The target is a bacterial ABM domain-containing protein.

Target sequence: MIIILARINVRPEKRRELRLTFQAIVEQLRKERGCLRANFYQAAENENEFLVVEEWATHKDTNDHLASDLITVLIGAGSLMVRPPEIMIHTVNNSKKFGSDYQ

Starting minibinder sequence: SSPEEWARAAAYDYRTLVVLKRRYPKLFEEIKSKFPETAKVKSAADALKYPPSVLMVLQFARRKLGNKKMDEVVEEAQ

Predicted structure:
Amino acid sequence: MIIILARINVRPEKRRELRLTFQAIVEQLRKERGCLRANFYQAAENENEFLVVEEWATHKDTNDHLASDLITVLIGAGSLMVRPPEIMIHTVNNSKKFGSDYQ
Amino acid sequence: SSPEEWARAAAYDYRTLVVLKRRYPKLFEEIKSKFPETAKVKSAADALKYPPSVLMVLQFARRKLGNKKMDEVVEEAQ
């Protein structure tokens, strides 16, 4: 499983445009092969900070996503940000749900 | 934001699409092929109805044209 975390700092006057753009992006991400989950979050501590969380089934699905037209949209959206987004790609070797042992 | 602010933003976004279509018709055809919801946007009222789809397309265009050309499109739409 692959997790992608994108940390975004929006220009305050572009906040609405960025929020609406990324709403569309995550809706499209969820339709891509191997996308297990995609969410867009606004930080409670700072209205201009956002997090995109993506979960992918395989490295192949992740690489196909990174070559997609949707990545072109994400790069274009850099014009709305105070600085380039911080994007981290994590390979997850194993996962366990907290509390699953009580069911 | 207020309804008036949303309507003004949608009208601006629609004008930007119109300028983009006129200046870069081949790119606009690629956009329609890759983002079929764009074909539904034929007025400022449609842009208000589909704002996330319009905004996504404008960011796509910015990446394809580069900032300089896209800034010229945006400036003309003002």

Every structure and binding outcome described here is computed rather than measured.

Can you tell whether changing the binder's Phe35 to Leu improves or worsens predicted binding? It worsens it. Phe35 sits in a loop against the target's Val73, and the variant has no reliable modelled pose. The smaller leucine may fill that space less well.

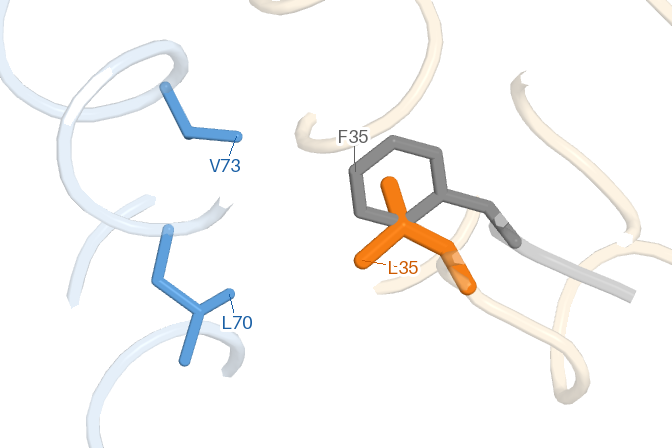
Phe35 to Leu near target Leu70 and Val73, with the old side chain gray, the new one orange and target residues blue. Dashes in these pictures mark polar contacts in a single prediction; the text goes by what most predictions agree on, which may be fewer bonds.

Would Leu55 to Asn, in the binder's fourth helix, help or hurt the modelled interaction? It helps greatly, and the variant becomes the incumbent, the design on which further substitutions are made. Leucine touches target Glu17 and Leu20, while asparagine keeps only Leu20. Binder Trp6 and Pro51 now also reach Leu20, though binder Gln59 loses its hydrogen bond to Glu17. A polar amide may suit this partly charged surface better than a hydrocarbon.

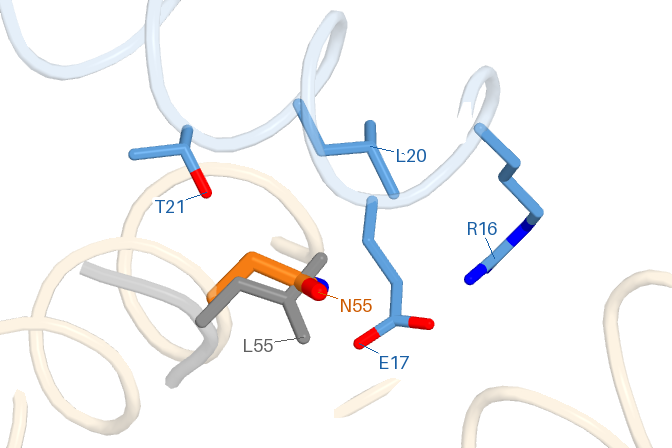
Leu55 to Asn near target Glu17, Leu20 and Thr21.

Is the Gln59 to Ser variant a weaker or stronger partner for the target? Much weaker, the prediction says. From the fourth helix, Gln59 nestles among target Thr21, Val73, Gly76, Ala77 and Leu80. Serine yields no dependable pose and is probably too short to span this site.

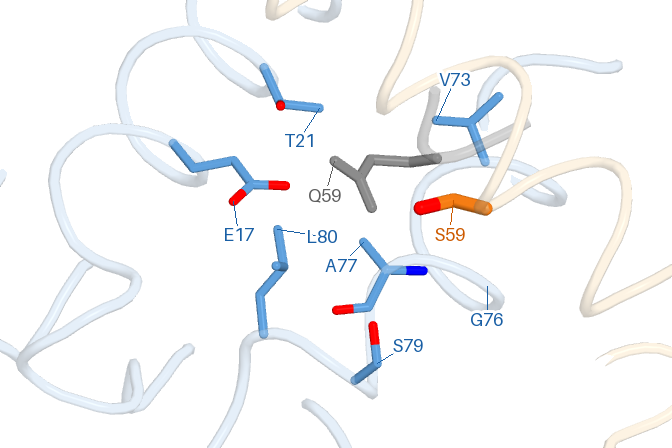
Gln59 to Ser near target Thr21, Gly76, Ala77 and Leu80.

Does Glu37 to Pro, in the binder's third helix, strengthen binding? No, predicted binding gets far weaker. Glu37 only grazes target Lys31, yet the variant cannot be placed with confidence. Proline lacks a backbone amide hydrogen and may distort the binder's helix.

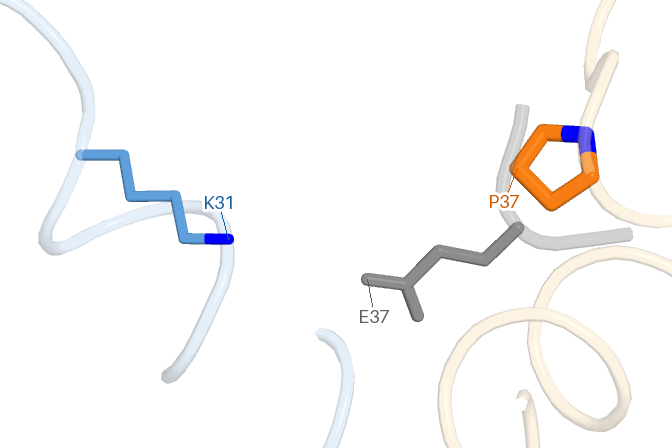
Glu37 to Pro near target Lys31.

True or false: compared with the incumbent, Arg63 to Gly changes predicted binding very little. False; it improves, and the substitution is kept. Arginine rests against target Thr72 and Ile75 from the fourth helix, whereas glycine only brushes these and Gly76. Binder Arg62 gains contact with Gly76, so removing bulk may let the helix settle more comfortably.

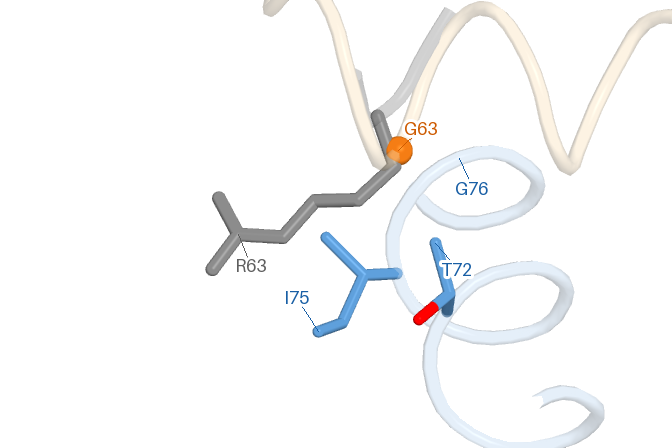
Arg63 to Gly near target Thr72, Ile75 and Gly76.

Can you tell whether Trp6 to Met with Gln59 to Tyr improves or worsens predicted binding? The pair worsens it sharply. In the binder's first helix, Trp6 meets target Arg16 and Leu20, but methionine finds no lasting contact. Tyrosine retains glutamine's partners and hydrogen-bonds to target Glu17, while binder Pro51 and Asn55 lose Leu20. Those losses may outweigh the new bond, though neither substitution can be blamed alone.

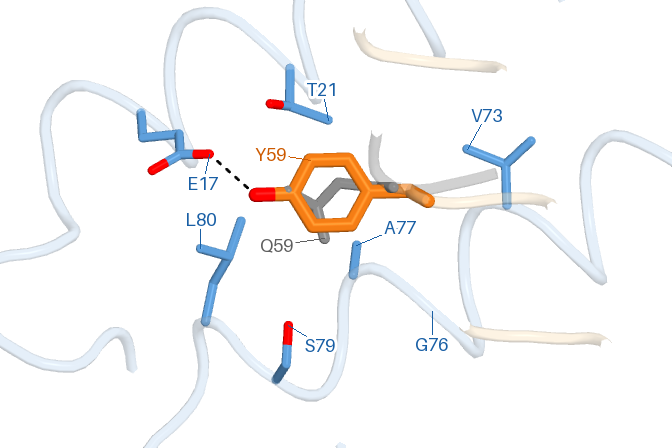
Gln59 to Tyr near target Glu17, Thr21, Gly76 and Leu80.

Would Phe35 to Arg with Lys64 to Ser help or hurt the modelled interaction? They hurt it. Arg35 trades light contacts with target Gln28, Asp69 and Val73 for a salt bridge to Asp69. In the fourth helix, Ser64 only skims target Thr72, against which lysine lies. The bridge apparently fails to compensate, but either substitution could be responsible.

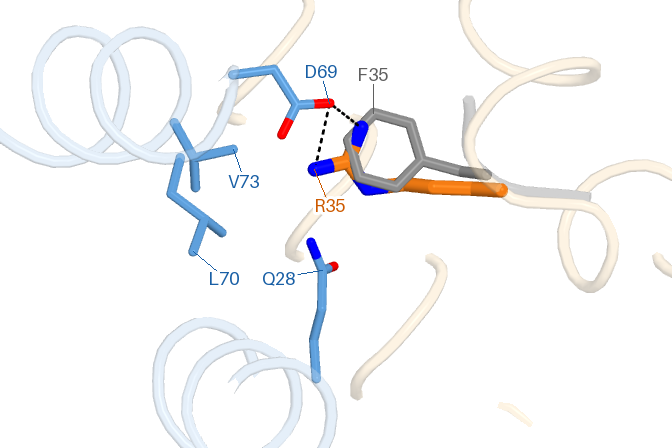
Phe35 to Arg near target Gln28, Asp69 and Val73.

Is the variant with Asn55 to His and Phe60 to Thr a weaker or stronger partner? Far weaker, it appears from the model. Histidine keeps target Leu20 and adds Glu17 and Thr21. Further along the fourth helix, Phe60 covers target Asp69, Thr72 and Val73, while threonine scarcely reaches the latter two. Losing the phenyl ring is a plausible cause, although this trial does not isolate it.

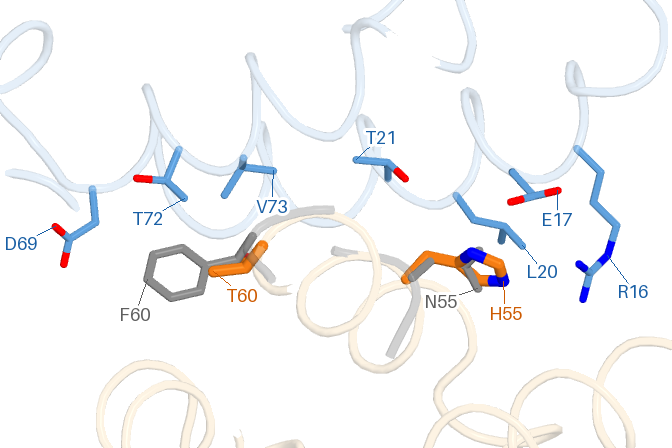
Asn55 to His and Phe60 to Thr near target Glu17, Leu20, Thr72 and Val73.

Does Met56 to Tyr, in the binder's fourth helix, strengthen binding? No, computed binding falls steeply. Methionine fits against the target's nonpolar Ala24, Ile25 and Val73, and tyrosine touches these plus Gln28 and Leu70. The contacts alone do not explain the loss; perhaps a rigid, polar-tipped ring fits worse than a flexible chain.

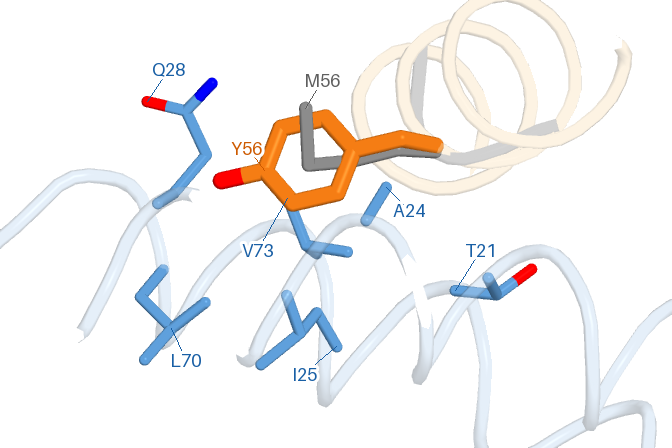
Met56 to Tyr near target Ala24, Ile25, Gln28 and Val73.

True or false: Gln59 to Val makes little difference to the incumbent's predicted binding. False; it deteriorates badly. Valine keeps target Thr21, Gly76 and Ala77 and adds Val73, but misses Leu80. Its short, branched side chain probably lacks the reach, and is also less at home in a helix.

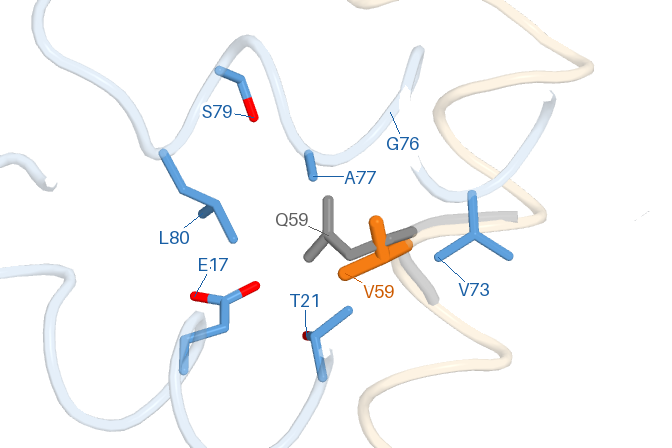
Gln59 to Val near target Thr21, Val73, Ala77 and Leu80.

Can you tell whether the binder's Gln59 to Glu improves or worsens predicted binding? It worsens it greatly. Glutamine contacts target Thr21, Gly76, Ala77 and Leu80, whereas glutamate gives no trustworthy pose. Their shapes are nearly identical, which suggests that a negative charge is unwelcome in this largely nonpolar site near target Glu17.

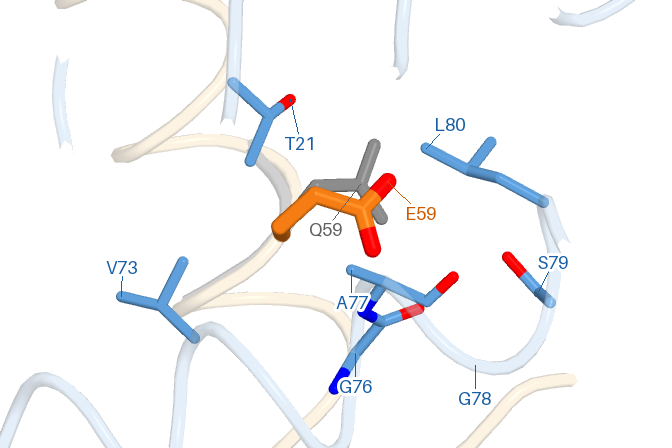
Gln59 to Glu, laid onto the incumbent's pose, near target Thr21, Gly76, Ala77 and Leu80.

Would Phe35 to Tyr with Met56 to Glu help or hurt the modelled interaction? They hurt it severely. In the incumbent, Phe35 touches the target only lightly, while Met56 lies against target Ala24, Ile25 and Val73. The variant has no convincing pose. Burying a charge on that patch is likely costly, but the tyrosine may contribute too.

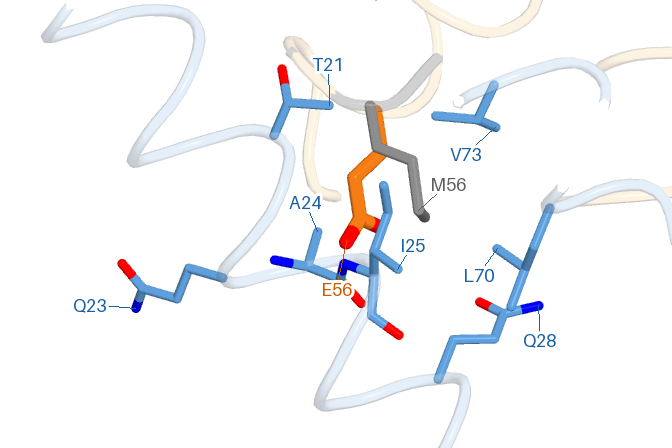
Met56 to Glu, laid onto the incumbent's pose, near target Ala24, Ile25 and Val73.

Is the variant with Trp6 to Glu and Pro51 to Ala a weaker or stronger partner? Stronger, by prediction, and it becomes the incumbent. Glu6 gives up tryptophan's contact with target Leu20 but forms a salt bridge to Arg16. Binder Asp13 also pairs with that arginine, and binder Ala9 leans against it. In the fourth helix, Ala51 touches Leu20 as proline does. Charge pairing may explain the gain, though the two substitutions are not tested separately.

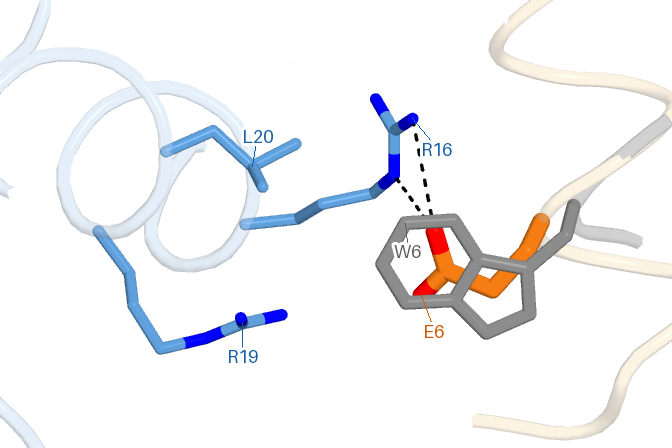
Trp6 to Glu near target Arg16, Arg19 and Leu20.

Does Asn55 to Gln with Phe60 to Tyr strengthen binding? No, predicted binding stays about the same, and the incumbent stands. Asn55 now hydrogen-bonds with target Thr21 through a backbone atom; glutamine loses that bond, keeps Leu20 and adds Glu17. Tyr60 covers target Asp69, Thr72 and Val73 just as phenylalanine does, suggesting that either ring serves.

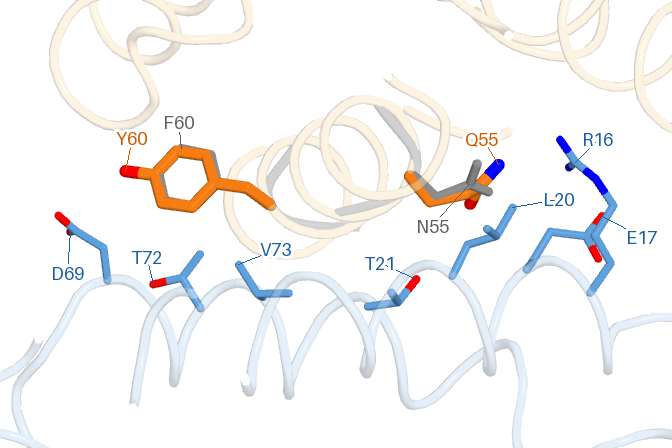
Asn55 to Gln and Phe60 to Tyr near target Leu20, Thr21, Asp69 and Val73.

True or false: compared with the incumbent, Lys64 to Arg changes predicted binding very little. True, so lysine stays. Both long, positive side chains lie along target Thr72 and seem interchangeable there.

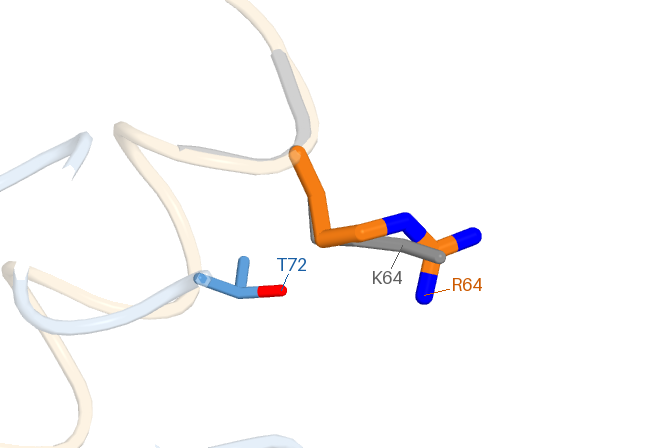
Lys64 to Arg near target Thr72.

Can you tell whether the binder's Asn55 to Gln alone improves or worsens predicted binding? Neither; it looks neutral and is not kept. Glutamine touches target Glu17, Leu20 and Thr21 without the backbone hydrogen bond, so that bond seems dispensable.

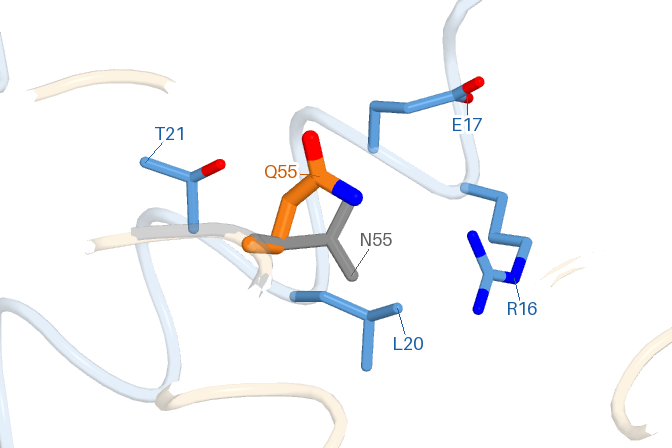
Asn55 to Gln near target Glu17, Leu20 and Thr21.

The best design overall carries Trp6 to Glu, Pro51 to Ala, Leu55 to Asn and Arg63 to Gly, and is predicted to bind far better than the start.

Final sequence: SSPEEEARAAAYDYRTLVVLKRRYPKLFEEIKSKFPETAKVKSAADALKYAPSVNMVLQFARGKLGNKKMDEVVEEAQ

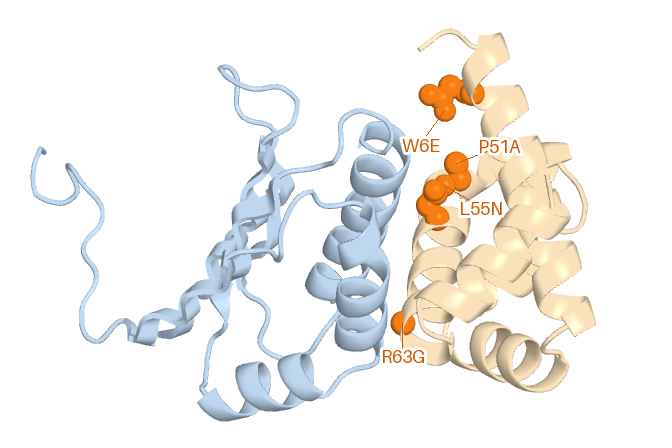
The whole final complex, with the target pale blue, the binder pale orange and side chains that differ from the start as orange spheres.

The predictions favor a binder whose fourth helix carries most of the interface. They prefer Gln59, long and neutral, among target Thr21, Gly76, Ala77 and Leu80, and flexible, nonpolar Met56 against target Ala24, Ile25 and Val73. Binder position 55 does best with an amide beside target Leu20, and position 63 does better with glycine than arginine. An aromatic ring at binder position 60 and a long basic residue at 64 appear to suit the surface around target Thr72. Outside that helix, the favored design keeps Phe35, pairs its Lys34 with target Asp69, and offers acidic Glu6 and Asp13 to target Arg16.

The predictions argue against short, branched or acidic replacements at binder position 59, tyrosine at 56, leucine at 35 or 55, and proline at 37. Tyrosine at 59, glutamate at 56 and threonine at 60 are also suspect, though each is tried only alongside another substitution.